Client: Which surface of this acetyltransferase does the minibinder cover?

Consultant: A patch where helices bearing aspartates and small hydrophobic residues meet a glutamine- and proline-rich loop. All structures and outcomes here are computed, not measured.

Client: The target is: MSALTIRKLTAAEADAKQSELADVLVDAVANGASVNFMTGFTHDEALVFWRGQIDGVASGDRSLLAASDGRSIVGTVIVYFMQQPNQPHRAEIGKMLVHSSLRRQGLGRRLLEAAEAEALAAGRTLLMLDTETGSAGDKLYRACGWIEFGKVPGHAYRPGGKLATTTFFYKNLSETHRAPPARG

The starting binder, our first reference, is: PFFDPSFFKQGYWVTPDWERRQLRRMRKRLEFRLARASPRERRELRRRYRRDLREFRRLVREARREQRRAQ

Here is the predicted structure of the unmutated complex.
Amino acid sequence: MSALTIRKLTAAEADAKQSELADVLVDAVANGASVNFMTGFTHDEALVFWRGQIDGVASGDRSLLAASDGRSIVGTVIVYFMQQPNQPHRAEIGKMLVHSSLRRQGLGRRLLEAAEAEALAAGRTLLMLDTETGSAGDKLYRACGWIEFGKVPGHAYRPGGKLATTTFFYKNLSETHRAPPARG
Amino acid sequence: PFFDPSFFKQGYWVTPDWERRQLRRMRKRLEFRLARASPRERRELRRRYRRDLREFRRLVREARREQRRAQ
Repeated sequence: MSALTIRKLTAAEADAKQSELADVLVDAVANGASVNFMTGFTHDEALVFWRGQIDGVASGDRSLLAASDGRSIVGTVIVYFMQQPNQPHRAEIGKMLVHSSLRRQGLGRRLLEAAEAEALAAGRTLLMLDTETGSAGDKLYRACGWIEFGKVPGHAYRPGGKLATTTFFYKNLSETHRAPPARG
Repeated sequence: PFFDPSFFKQGYWVTPDWERRQLRRMRKRLEFRLARASPRERRELRRRYRRDLREFRRLVREARREQRRAQ
């Protein structure tokens, strides 16, 4: 029985594990996940994608959280910190991935909770994300108190080439709105 | 590139705190890339960083001038 742990990766750690990160992304696309990539997506293309994300981790533009089973990375989530001067309180959640071999073990919920905690620790209290309508993610975010604010028919193609509807969510982690942090 | 110049086409109101944060992010990006670069690549990276830093500072000055005129 392997224990699943979730950690924030430094850019150096993520760089060292880029092949494992690529494996999770390839798995997700091969299983029909709508994560901006189409069928035929290769491991090398996944490496190019992750190298760009890791550069952003290094600069502090985003945090990468990874789930490990002690042998490899089996899940991810990215917290993107909004850089606009009038949005120091905002973050967006993306690349919520769970390797297909690990489904139905609650890892998605654990990753989401870790991402929310990471955003809050960075002073980000208004979160947004989107997912394919009717997906496991749609159900998960709804169950975790995220509020739908729209659906857009035909927003994105599935990897197989059919158009799908996207559901958009927000979550406010603060019960009362506060003035933007003086230092961002 | 070390920053995205298209940001300045959006008309956002820039502040000294925001500028300091962006400069820090550019520096951290440079440090990360240098750690992975050969000696020859390091020279090119530093040259590009200096160019981008000059352009970033120029765009910030321009944005703040526009802000002063709008006040």

What happens with R33Y? Binder R33 forms a salt bridge with target D55.

Consultant: The modelled interface deteriorates sharply, and the binder cannot be placed reliably. Tyrosine has no positive charge to offer the aspartate, which probably explains the loss.

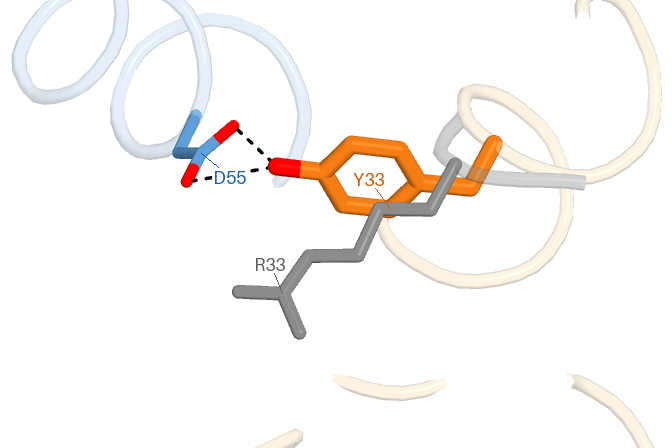
Binder R33Y near target D55, with the old side chain gray, the new one orange and target residues blue. Each close-up shows one of several predicted models, with close polar atoms joined by dashes; the discussion ignores those that don't recur across predictions.

Client: And Y12L/Q22Y/F32N? Y12 rests on target Q84 and P85, Q22 hydrogen-bonds to target Q83, and F32 covers target A11, I54 and A58.

Consultant: Predicted binding is much weaker, with no dependable pose. Polar asparagine seems ill suited to that hydrophobic patch, but any of these mutations could be responsible.

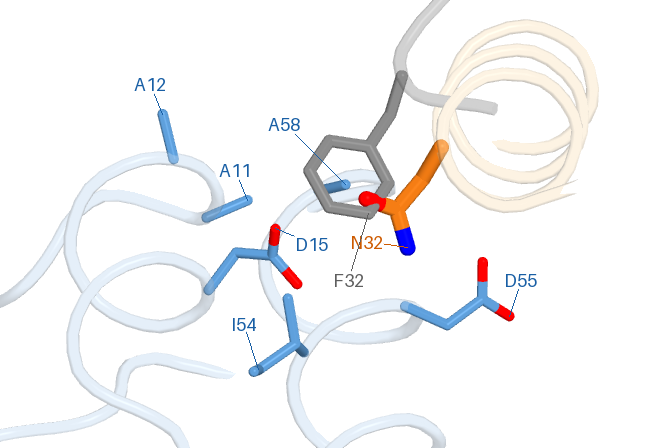
F32N with target A11, I54 and A58.

Client: What about F7M/R25K/R29G? F7 lies against target Q84 and P85. R25 contacts target S59, D61 and Q83, while R29 bridges to target D55 and D61 and hydrogen-bonds to S59.

Consultant: The predicted effect is neutral, so the reference stays. M7 only grazes target Q83, and G29 target S59. However, K25 keeps the salt bridge to target D61 and bonds to the G60 backbone, while binder R36 gains a bridge to D55. These charges may compensate for losing R29.

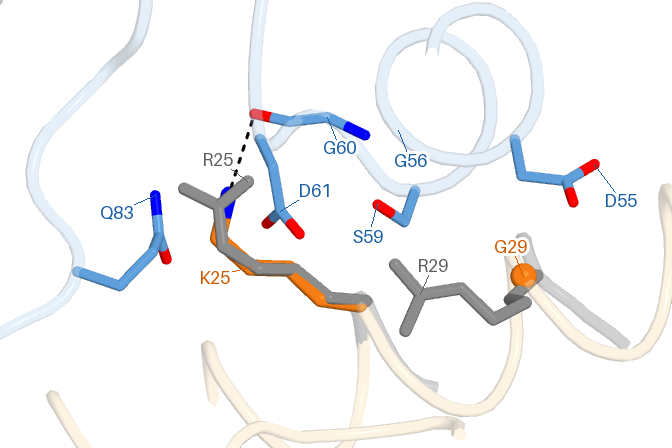
R25K/R29G with target D55, S59, G60, D61 and Q83.

Client: How does R21I/R25N/R29F fare? R21 has no lasting contact, while R25 and R29 pair with the target's aspartates.

Consultant: The predicted effect is strongly negative, and no trustworthy pose emerges. Unlike the previous variant, this one leaves no positive charge at either 25 or 29, a plausible cause.

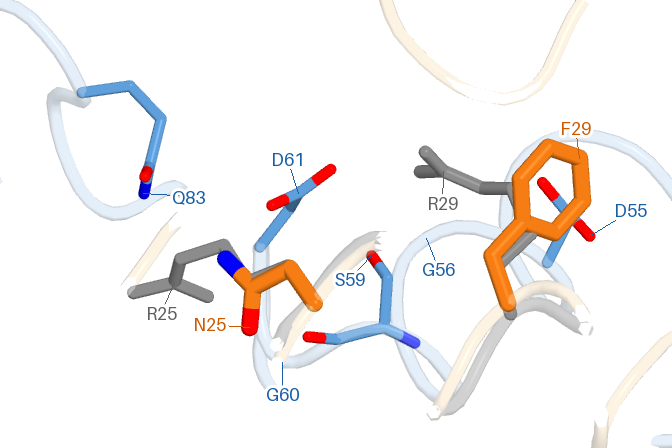
R25N/R29F overlaid on the reference pose, near target D55, S59, D61 and Q83.

Client: Take R29N/F32M/R36F. R29 pairs with target D55 and D61, F32 covers the hydrophobic patch, and R36 bridges to target D15.

Consultant: The modelled interface deteriorates greatly, leaving the binder's placement uncertain. Losing R29 was tolerated earlier, but here R36 cannot stand in for it, and the phenyl ring goes too. The combined loss may be too much.

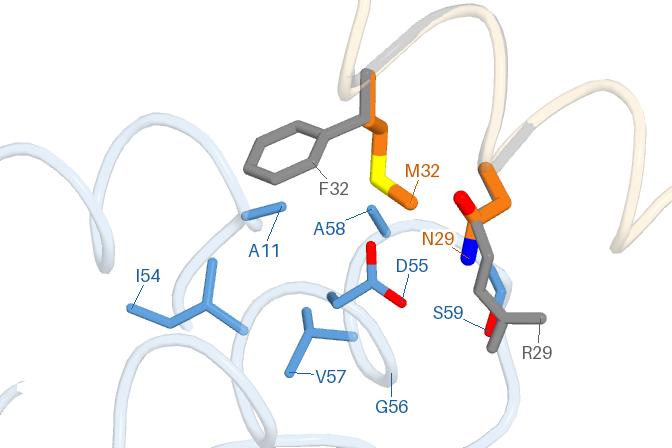
R29N/F32M overlaid on the reference pose, near target A11, I54, D55, A58 and S59.

Client: What does Q10H/R64I do? Neither original residue holds a contact with the target.

Consultant: Predicted binding is essentially unchanged, and neither mutation is kept. The replacements also stay clear of the target, which fits the result.

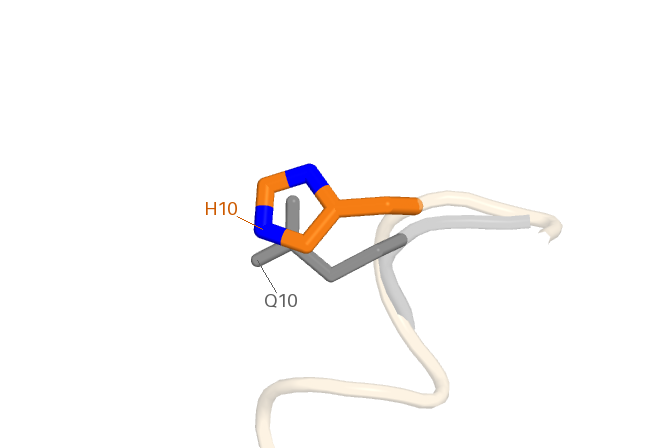
Q10H, with no target residue near enough to draw.

Client: And W18F? The tryptophan leans on target P85 and hydrogen-bonds to the backbone of target Q83.

Consultant: Predicted binding is weaker. Phenylalanine still meets P85 but lacks the indole NH needed for that bond. Binder Q22 also loses its bond to target Q83, and R29 its bridge to target D55, so tryptophan may help seat the whole helix.

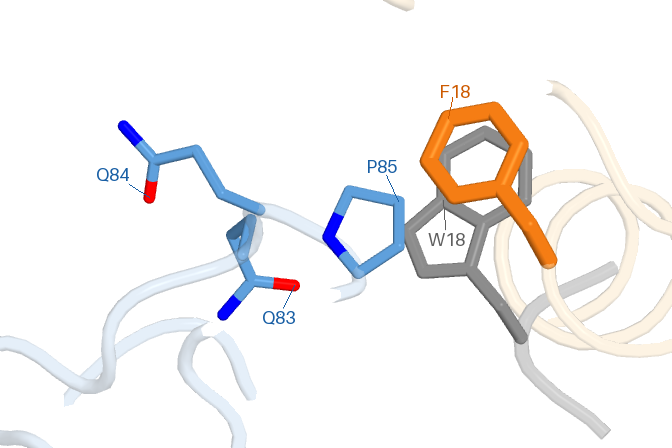
W18F with target Q83, Q84 and P85.

Client: What about W13N/L30F? W13, in a binder loop, brushes target P85, and L30, in the second helix, has no persistent contact.

Consultant: The modelled interface improves, and this becomes the reference. N13 still just brushes P85, F30 stays off the target, and binder R25 loses its packing against target D61. The contacts do not explain the gain, and neither mutation can be credited alone.

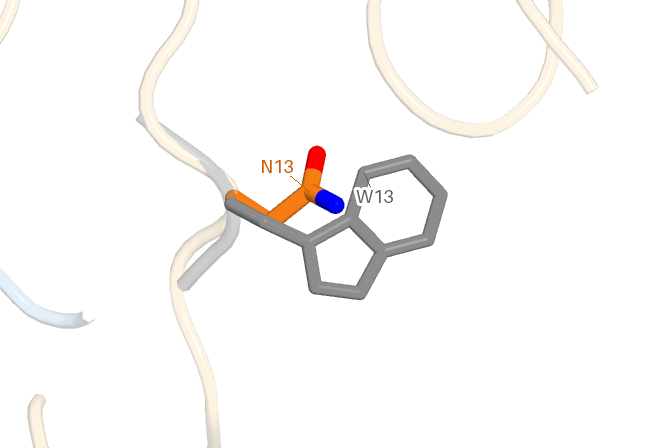
W13N, with no target residue within drawing range.

Client: Next is R21Q/F32R. R21 makes no regular contact, and F32 sits on target A11, I54 and A58.

Consultant: The predicted effect is negative. R32 forms salt bridges with target D15 and D55 and still touches I54, but leaves both alanines. Q21 stays free, and binder V14 gains contact with target P85. The new charge pairs seem a poor trade for hydrophobic coverage, though F32R is not isolated.

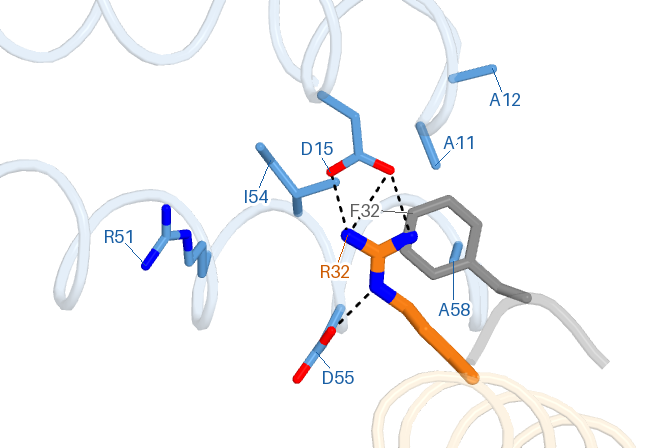
F32R with target A11, D15, I54, D55 and A58.

Client: And R21Y/Q22M/F32Y? R21 is unengaged, Q22 bonds to target Q83, and F32 fills the same patch.

Consultant: The modelled interface deteriorates. Y21 skims target G60, Q83 and R124, and M22 cannot keep the bond to Q83. Y32 retains target A11 and A58 but trades I54 for D55, while binder R25 shifts from target S59 toward D61. The lost hydrogen bond or the altered ring position could be to blame.

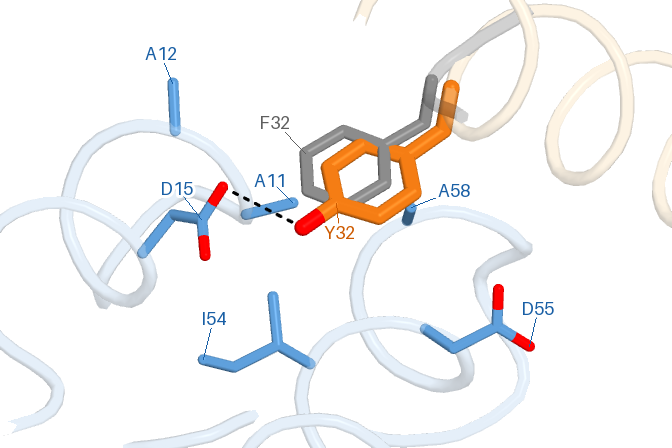
F32Y with target A11, I54, D55 and A58.

Client: What does F7L do? In the current reference, F7 lies against target Q83 and Q84.

Consultant: Predicted binding is stronger, so L7 joins the reference. Leucine touches the same glutamines, and binder R25 regains its packing on target D61. The smaller, branched side chain may fit this loop more comfortably than a flat ring.

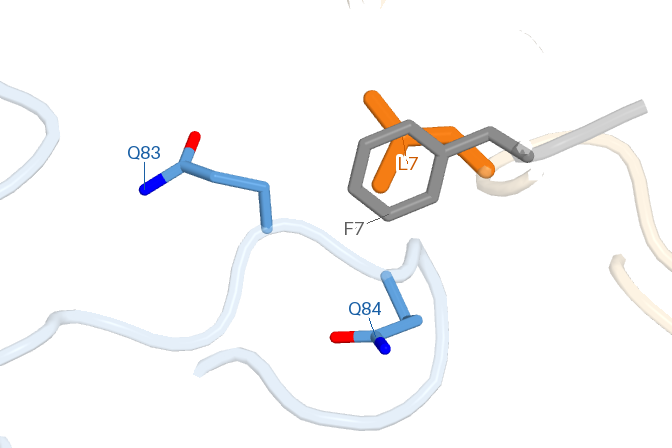
F7L with target Q83 and Q84.

Client: How about R25Q/F32M? R25 now hydrogen-bonds to target Q83 and the backbone of S59 and G60, and lies against D61, near the like-charged target R124. F32 still covers its patch.

Consultant: Here the predicted effect is negative. Q25 keeps the Q83 bond but loses the backbone bonds and D61. M32 touches target D55 and A58, abandoning A11 and I54. Binder R36 gains contacts with target R51 and D55, apparently too little to offset reduced coverage at both mutated positions.

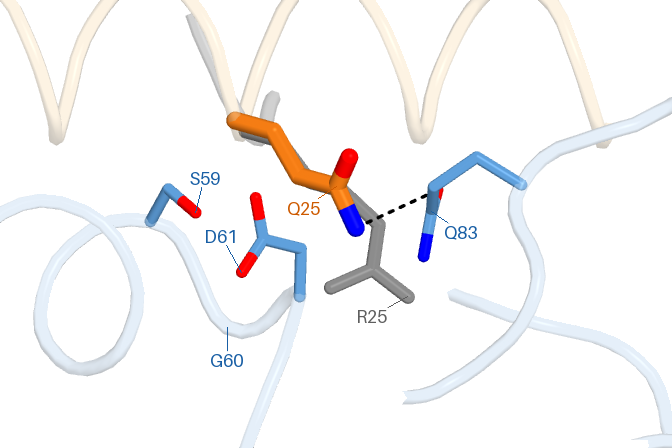
R25Q with target S59, G60, D61 and Q83.

Client: Consider L7F/K28R/R33L. L7 contacts target Q83 and Q84, K28 lightly touches target A58 and S59, and R33 bridges to target D55.

Consultant: Predicted binding is far weaker. F7 meets the same glutamines and R28 bonds to the backbone of target A58, but L33 scarcely reaches D55, and binder R29 loses its hydrogen bond to target S59. Undoing F7L probably costs something, and the missing charge at 33 echoes R33Y.

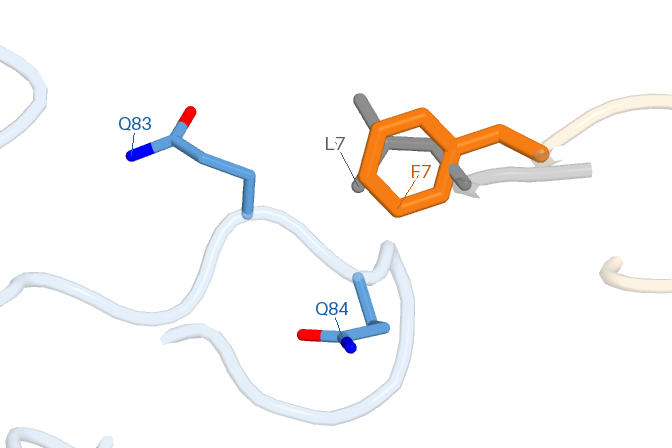
L7F with target Q83 and Q84.

Client: What of K28F/R29Y? K28 is at the edge of target A58 and S59, and R29 engages target D55, S59 and D61.

Consultant: The predicted effect is heavily negative, with no credible pose. Since a variant with glycine at 29 was tolerated, bulky rings crowding this polar surface, or the added loss of K28's charge, may be the problem.

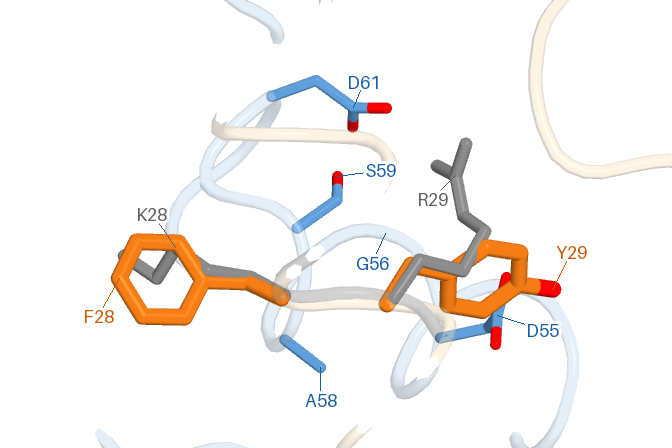
K28F/R29Y overlaid on the reference pose, near target D55, A58, S59 and D61.

Client: And R51E/R64V? Both arginines belong to the binder's third helix and make no sustained target contact.

Consultant: The modelled interface is about the same, so the reference stands. Neither replacement engages the target, which is probably why even a charge reversal matters little.

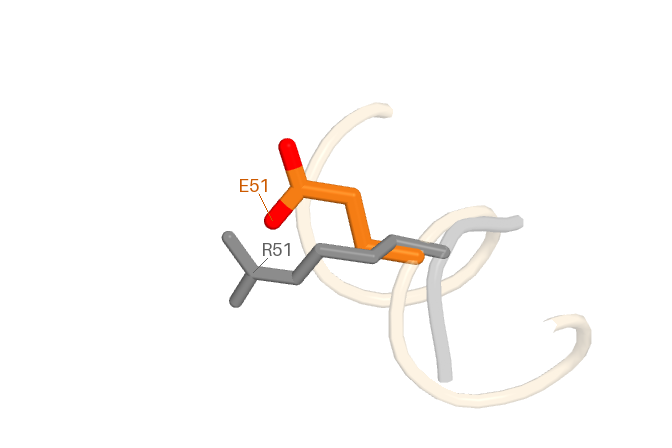
Binder R51E, with no target residue close enough to show.

Client: What happens with P1R? The binder's terminal proline has no stable contact.

Consultant: The predicted effect is neutral, and the mutation is dropped. Arginine finds no partner there either.

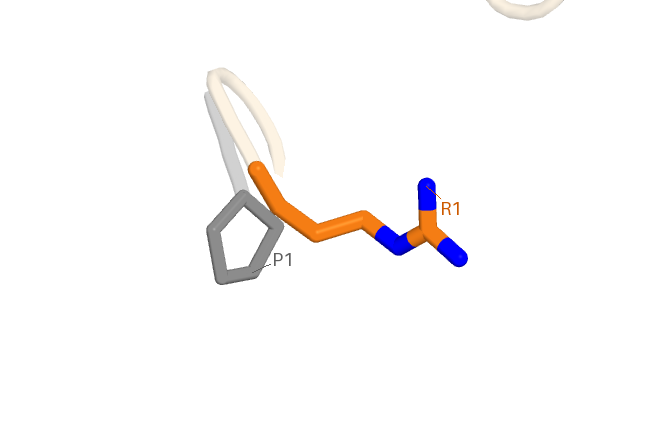
P1R, with no target residue in drawing distance.

Client: And K9E/Q10H/R21Q? None of the original residues keeps in contact with the target.

Consultant: Predicted binding is stronger, and all three are carried forward. The new residues make no lasting contacts either, so the cause is unclear. Lowering the binder's positive charge might help, although R51E/R64V did that without benefit.

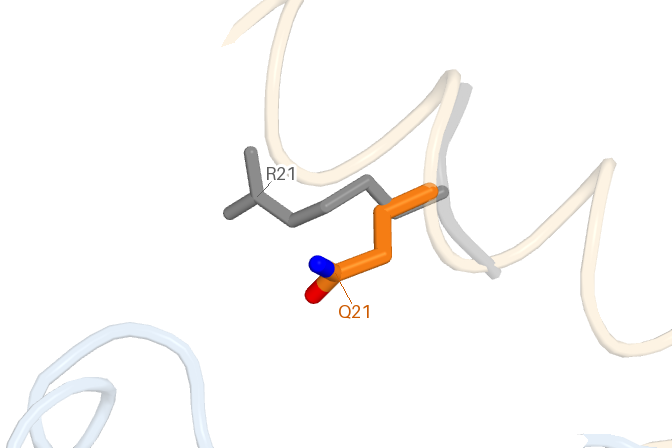
R21Q, with no target residue near enough to appear.

Client: Which design comes out best overall?

Consultant: That last variant, which differs from the start by F7L/K9E/Q10H/W13N/R21Q/L30F. Its predicted binding is much stronger, and its interface is modelled with confidence. The sequence is: PFFDPSLFEHGYNVTPDWERQQLRRMRKRFEFRLARASPRERRELRRRYRRDLREFRRLVREARREQRRAQ

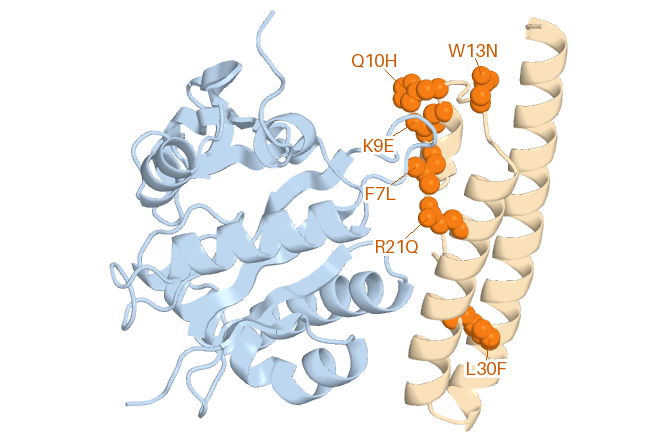
The final complex, with the target pale blue, the binder pale orange and the mutated side chains as orange spheres.

Client: So what does this target want from a binder?

Consultant: The predictions favor positive side chains along the binder's second helix: R25 by target G60, D61 and Q83, R29 by D55 and D61, R33 at D55 and R36 at D15. They favor phenylalanine at 32 over target A11, I54 and A58. Along the target loop from Q83 to N86, they favor L7 and Y12 for packing, with W18 and Q22 supplying hydrogen bonds to Q83.

They argue against removing W18's hydrogen-bond donor, neutralizing R33, stripping several interface charges together or putting aromatic rings at 29. Every variant replacing F32 also fares worse, though always alongside other mutations. The predicted gains come with that core intact, from a smaller hydrophobic residue at 7 and from changes around the periphery.